# Editing a nanobody against an Oscillibacter protein

The target was a permease prefix domain 1-containing protein from Oscillibacter valericigenes, possibly one domain of it.

Target sequence: MTRGEYIREVSASLKRLTKREREAIRRELDGHMEDHMESLRELGYDEELAEERTIAAMGDPEEVGRELNKQYPFR

Starting nanobody, numbered sequentially along the chain: QVQLVESGGGLVQVGGSLRLSCVVSGSFFDRSDVGWYRQAPGKRREMVADIQSNGDTNYAGSVKGRFTISRDNAKKTSYLQMNNVKPEDTGVYYCRLINAFMYWGQGTQVTVSS

Folding the sequences together gives this model.
Amino acid sequence: MTRGEYIREVSASLKRLTKREREAIRRELDGHMEDHMESLRELGYDEELAEERTIAAMGDPEEVGRELNKQYPFR
Amino acid sequence: QVQLVESGGGLVQVGGSLRLSCVVSGSFFDRSDVGWYRQAPGKRREMVADIQSNGDTNYAGSVKGRFTISRDNAKKTSYLQMNNVKPEDTGVYYCRLINAFMYWGQGTQVTVSS
């Protein structure tokens, strides 16, 4: 699974959010993953391992989507 | 629903030692990697160490051999043991669960005096 595929799966599960809200979450998650990958590279992870560890650390995309949906109650 | 509280900071002499604690309430600690970061005045926050959920550790070159990260899953706590501290170690130290939810604590100040 790539970073882009992960973000798309999380975004697809955000049914309770507007399109604008989903785009904001996508941008925040993408930036968060990039920042973490950069931190891991600074600790000595190579680029492939940094991406692999970052995706693994984010968790199951469906579970993440469910938790993010809870932050946007009924609209 | 996740709260992180850092503690153990304070004034420490150059060459001395200090142990920081990060207590996490809520879910996900056992399955999450933990990162320790620091932010010196006027600088960006930088990661100094991480510890994976399986216990594997990595360190920034500037702290390798001097800092030790650990975790206690029963107490939902991570520790950062700082030894042989240097003036450049001065800053606010933060812990974080590495996951998609982007939670930060308030940090704990470490000041290294000469």

Every structure here, and every gain, loss or lack of change in binding, was computed rather than measured.

## 1. N58G + Y59H + I98L + F101W

The binder was altered by N58G + Y59H + I98L + F101W, which loosened its predicted grip. Originally, binder N58 hydrogen-bonded to target Y45, while in CDR3, I98 lay against target H36 and A57, and F101 against target V64, E67 and L68. Glycine removed a hydrogen-bonding side chain, but the variant could not be placed reliably, leaving the cause open.

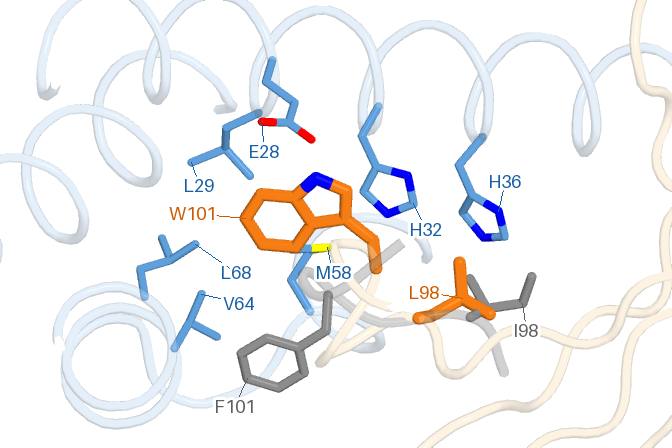
F101W and I98L near target H32, H36, V64 and L68, with old side chains gray, new ones orange and target residues blue. These views use one predicted model apiece and draw its polar contacts as dashes; only those that persist from model to model count as bonds in the text.

## 2. I98S + A100I + F101R

The short version for I98S + A100I + F101R: likely worse binding. Binder A100 had rested on target M58 and V64, between two other nonpolar contacts made by binder I98 and F101. No dependable model emerged, though serine and charged arginine plausibly suited this surface poorly.

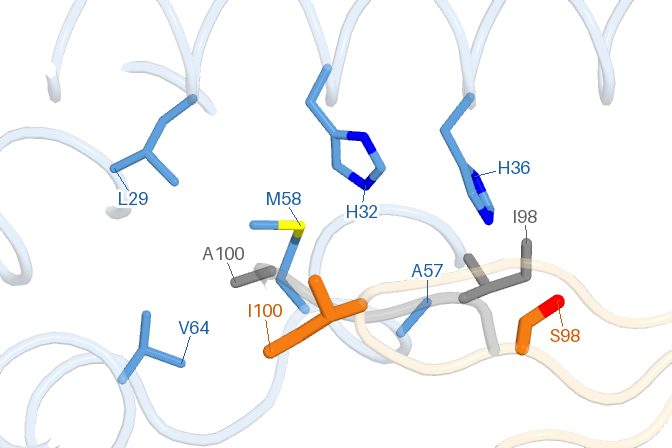
A100I and I98S near target H36, A57, M58 and V64.

## 3. F28L + N58K + F101I

In the F28L + N58K + F101I variant, predicted binding was about as strong as in the starting design. Binder L28 gained packing on target E63 and E67, while K58 lay against target L43 and Y45 without the former hydrogen bond. Binder I101 kept target L68 but shifted toward target L29, H32 and M58. Gains and losses may have cancelled, and the edits were not kept.

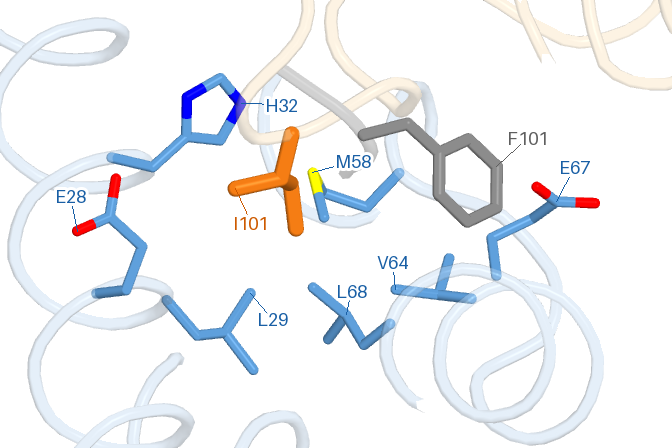
F101I among target L29, H32, M58, V64 and L68.

## 4. Y59M + A100D

Altering the binder by Y59M + A100D greatly loosened its modelled grip. Binder Y59 had only grazed target L43, whereas A100 had sat on nonpolar target M58 and V64. Burying a carboxylate there would probably be costly, although no trustworthy structure supported that inference.

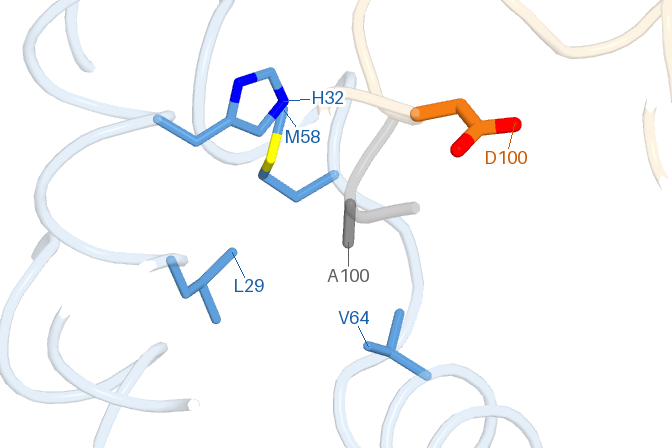
A100D, laid onto the earlier design's pose, near target M58 and V64.

## 5. N58V + R96Q + I98Q

For N58V + R96Q + I98Q, the verdict was likely worse binding. Valine could not reproduce the side-chain hydrogen bonding of binder N58, and Q98 put a polar amide where isoleucine had met target H36 and A57. Either might have hurt, but the new contacts were uncertain.

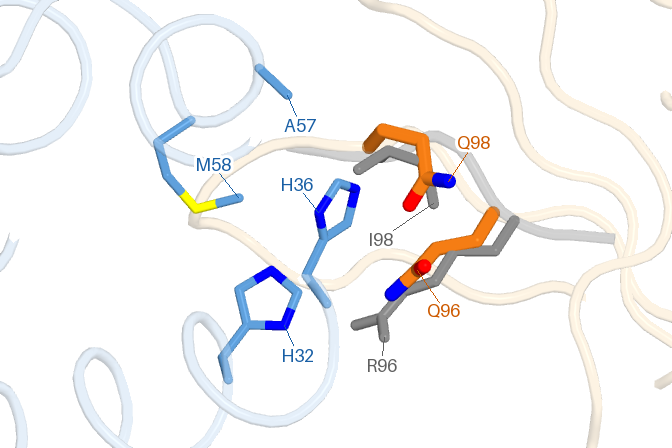
I98Q and R96Q near target H32, H36 and A57.

## 6. Q52T + N58A + I98L + N99S

In the Q52T + N58A + I98L + N99S variant, computed binding was weaker than in the best design so far. All four positions had made contacts, including binder Q52 with target R53 and a backbone hydrogen bond from binder N99 to target H32. Without a reliable bound arrangement, no single edit could be blamed.

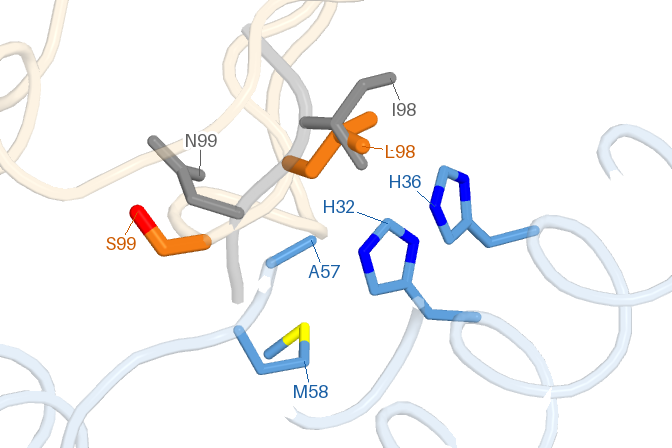
I98L and N99S near target H32, H36, A57 and M58.

## 7. Q52D + Y59A + A100I

The binder received Q52D + Y59A + A100I, and its predicted hold became much looser. Its placement was unresolved. Branched isoleucine may have crowded the space that binder A100 had occupied beside target M58 and V64, but here, as in variant 2, it came with other edits.

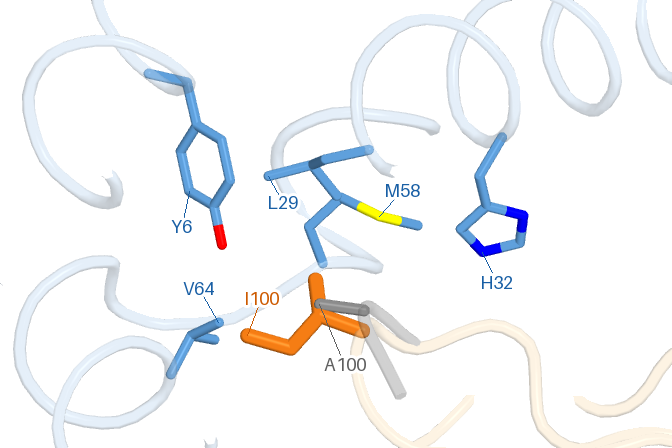
A100I, laid onto the earlier design's pose, near target L29, M58 and V64.

## 8. Y59F + R96K + Y103R

In brief, Y59F + R96K + Y103R likely made no difference to binding. Binder F59 brushed target L43 as tyrosine had, while K96 and R103 gave up marginal contacts with target H32 and Q71. These peripheral positions apparently contributed little, and the starting design was retained.

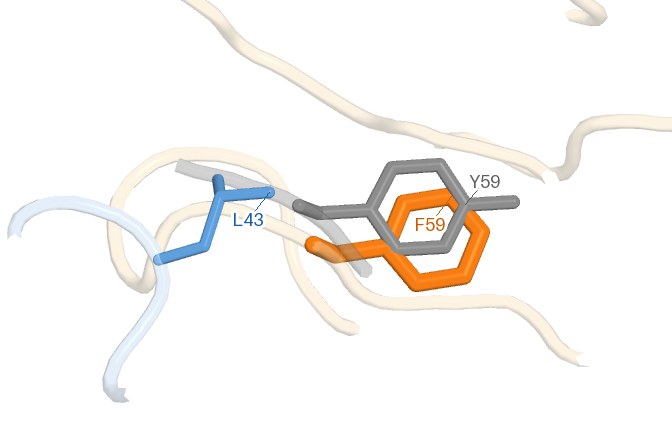
Y59F beside target L43.

## 9. D33N + M102H

With D33N + M102H, the bond with the target was predicted to be weaker than in the starting design. Binder D33 had formed a salt bridge with target R53, and M102 had leaned on target E28 and H32. Losing either the charge or the methionine could have mattered in this setting; the model was too uncertain to tell.

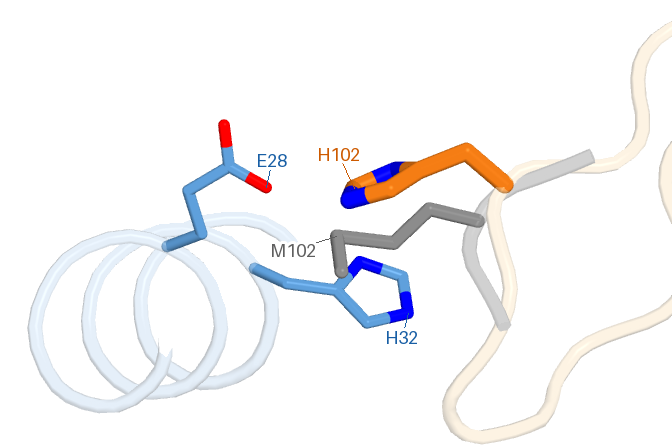
M102H near target E28 and H32.

## 10. N99R + A100P + F101Y

The edits N99R + A100P + F101Y sharply loosened the binder's expected grip. This stretch had hydrogen-bonded through its backbone to target H32 and covered target M58, V64 and L68. Proline restricts the backbone and lacks an amide hydrogen, so it may have distorted the loop, though no firm structure was obtained. The starting design remained the best design so far.

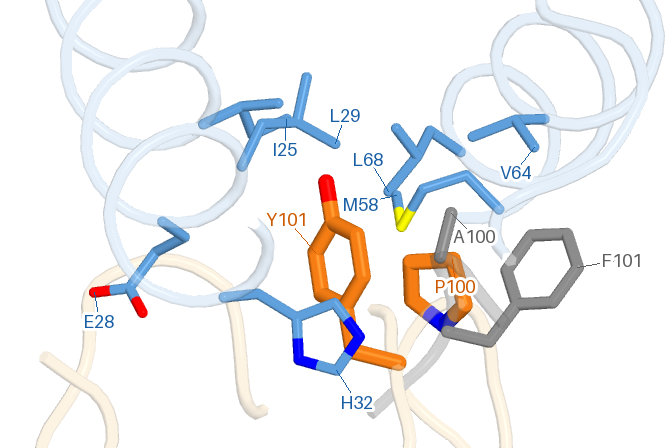
F101Y and A100P near target H32, M58, V64 and L68.

## 11. N58A + I98F + N99W

The short version for N58A + I98F + N99W: likely much better binding. Where isoleucine had reached target H36 and A57, binder F98 also reached target H32, M33, T54 and M58. Binder W99 hydrogen-bonded to the backbone of target M58 and lay against that residue and target E63, V64 and E67. The broad aromatic rings probably covered helical surface that smaller side chains had left open.

Binder A58 still touched target Y45, without the hydrogen bond, while binder Y37 and R96 gained hydrogen bonds to target S39 and H36, respectively. All three edits were carried forward, their separate contributions unknown.

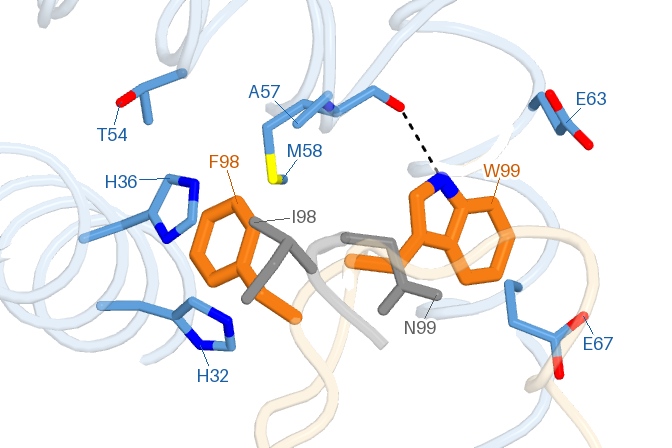
I98F and N99W among target H32, H36, M58, E63 and E67.

## 12. I51V + T57A

In the I51V + T57A variant, predicted binding was stronger than in the best design so far. Neither binder position had made steady contact, and afterwards both merely skimmed target R53. Binder A100 gained packing on target E67, but other contacts lapsed, so the interface offered no clear explanation. Both edits were kept.

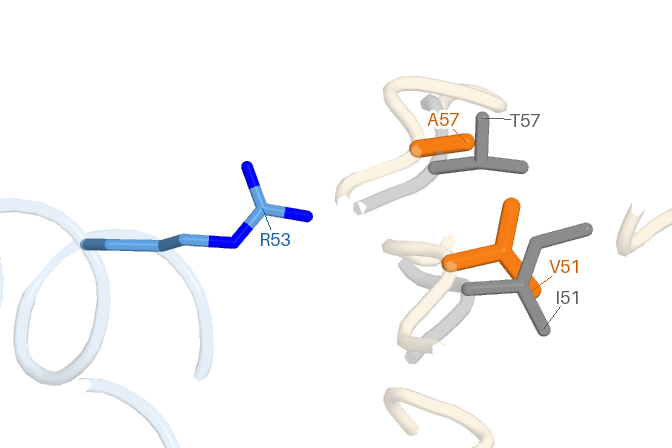
T57A and I51V near target R53.

## 13. D33N + Q52D + R96E + M102S

The binder was altered by D33N + Q52D + R96E + M102S, and its modelled grip tightened. Binder D52 replaced a hydrogen bond to the backbone of target R53 with a salt bridge to its side chain. Binder N33 stayed against target A57 and gained a hydrogen bond to target H36, as position 96 lost its own. Binder S102, like the methionine before it, hardly met target H32.

D33N and Q52D had each appeared in poorer variants, suggesting that context mattered. By this stage, binder D33 no longer paired with target R53, so its charge may have been dispensable. All four edits were carried forward.

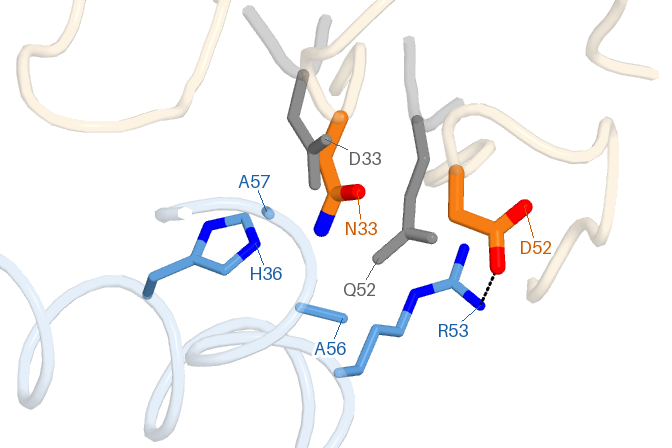
D33N and Q52D near target H36, R53 and A57.

## 14. A58M + F101L + S102Y

For A58M + F101L + S102Y, the verdict was likely much worse binding. Binder F101 had spanned target E67, L68 and Q71, but leucine held only L68, and binder W99 slipped off target E63. These losses seemingly outweighed new packing by binder M58 on target L43 and binder Y102 on target H32. The edits were dropped.

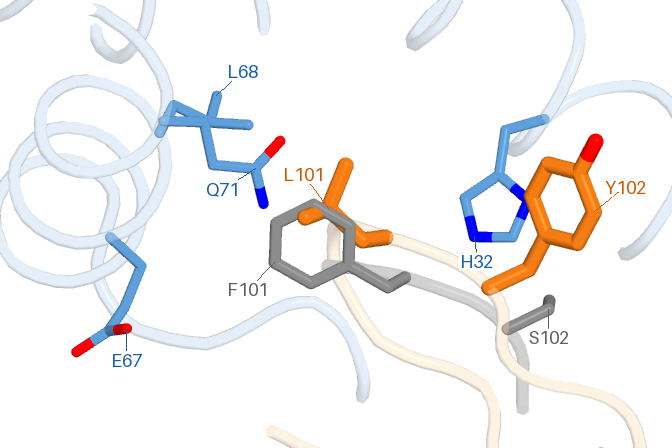
F101L and S102Y near target H32, E67, L68 and Q71.

## 15. N33Y + W99L

In the N33Y + W99L variant, computed binding was far weaker than in variant 13, the best design so far. Binder L99 preserved a backbone hydrogen bond to target H32 but lost tryptophan's packing on target E63, V64 and E67, presumably being too small. Binder Y33 reached target R53 but forfeited the hydrogen bond to target H36. Neither edit was kept.

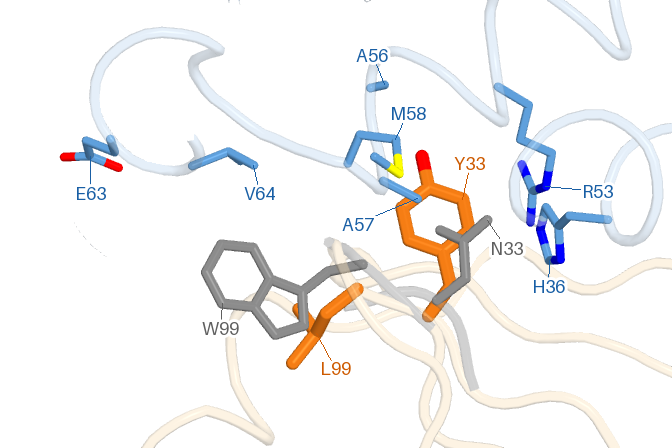
W99L and N33Y near target H36, R53, E63 and V64.

## 16. N33D + A58G + F98I

Introducing N33D + A58G + F98I greatly loosened the predicted grip. Binder I98 kept target H36 but lost the ring's contacts with target H32, T54, A57 and M58, largely reversing the change in variant 11. Binder D33 also lacked the hydrogen bond to target H36, and G58 scarcely reached target Y45. All three edits may have contributed, and none was kept.

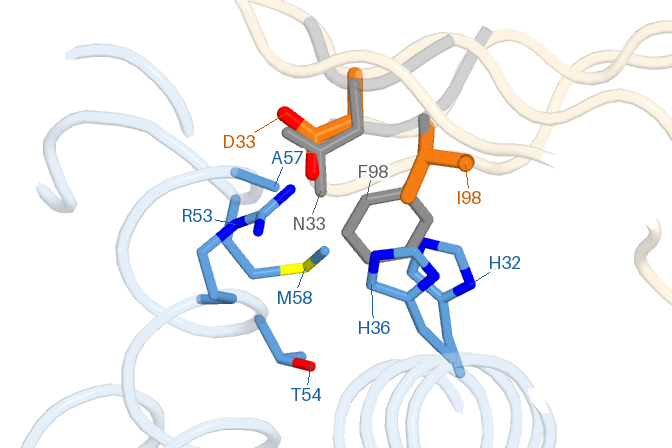
F98I and N33D near target H32, H36, T54, A57 and M58.

## 17. R31A + N33G + S102L

In short, R31A + N33G + S102L likely made binding much worse. The edits removed the side chains behind binder R31's salt bridge with target E63 and binder N33's hydrogen bond to target H36. Losing both was a plausible cause, although the variant could not be positioned with confidence.

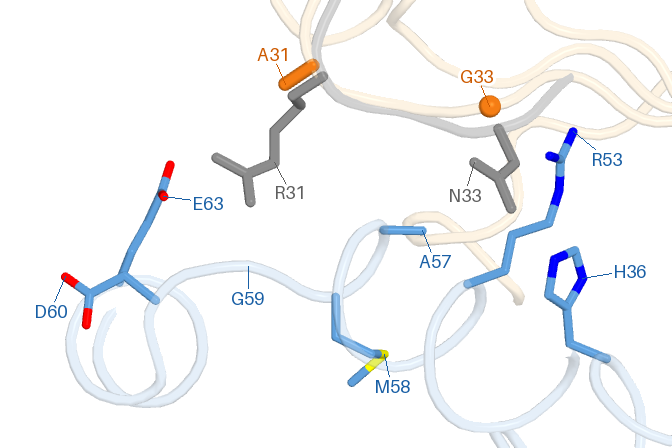
R31A and N33G, laid onto the earlier design's pose, near target H36, A57 and E63.

## The resulting design and the target's preferences

Variant 13 was the best overall, with far better predicted binding than the start. It carried D33N + I51V + Q52D + T57A + N58A + R96E + I98F + N99W + M102S.

Final sequence: QVQLVESGGGLVQVGGSLRLSCVVSGSFFDRSNVGWYRQAPGKRREMVADVDSNGDAAYAGSVKGRFTISRDNAKKTSYLQMNNVKPEDTGVYYCELFWAFSYWGQGTQVTVSS

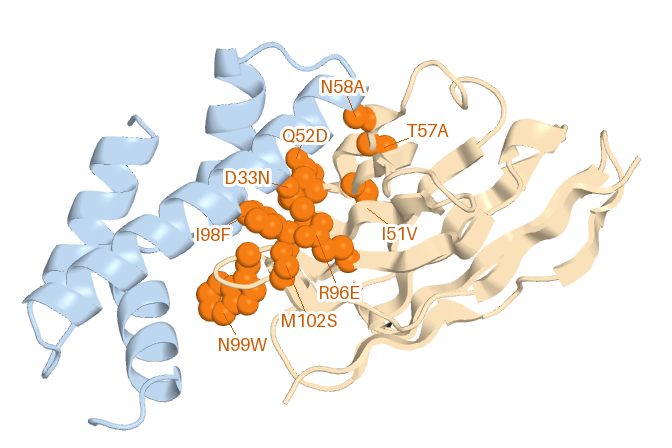
The whole final complex, with the target pale blue, the binder pale orange and side chains that differ from the start as orange spheres.

The predictions favored an aromatic CDR3 spread across the target's helices: binder F98 on target H32, H36, T54, A57 and M58, binder W99 on target E63, V64 and E67, and binder F101 on target E67, L68 and Q71. Between the rings, small A100 fitted against target V64 and joined W99 in backbone hydrogen bonding to target H32.

Around this core, they favored complementary polar groups. Acidic binder D50, D52 and D56 paired with target R53, and basic binder R31 and R44 with target E63 and E42. Binder N33 and Y37 hydrogen-bonded to target H36 and S39, while binder M47 and A58 added nonpolar contact with target L43 and Y45.

The predictions disfavored variants with bulk, charge or proline at binder position 100, polar residues at 98, or aliphatic replacements within the completed aromatic core, although a variant with isoleucine at 101 had been tolerated earlier. Because every variant combined edits, these preferences remained inferences about residues acting together.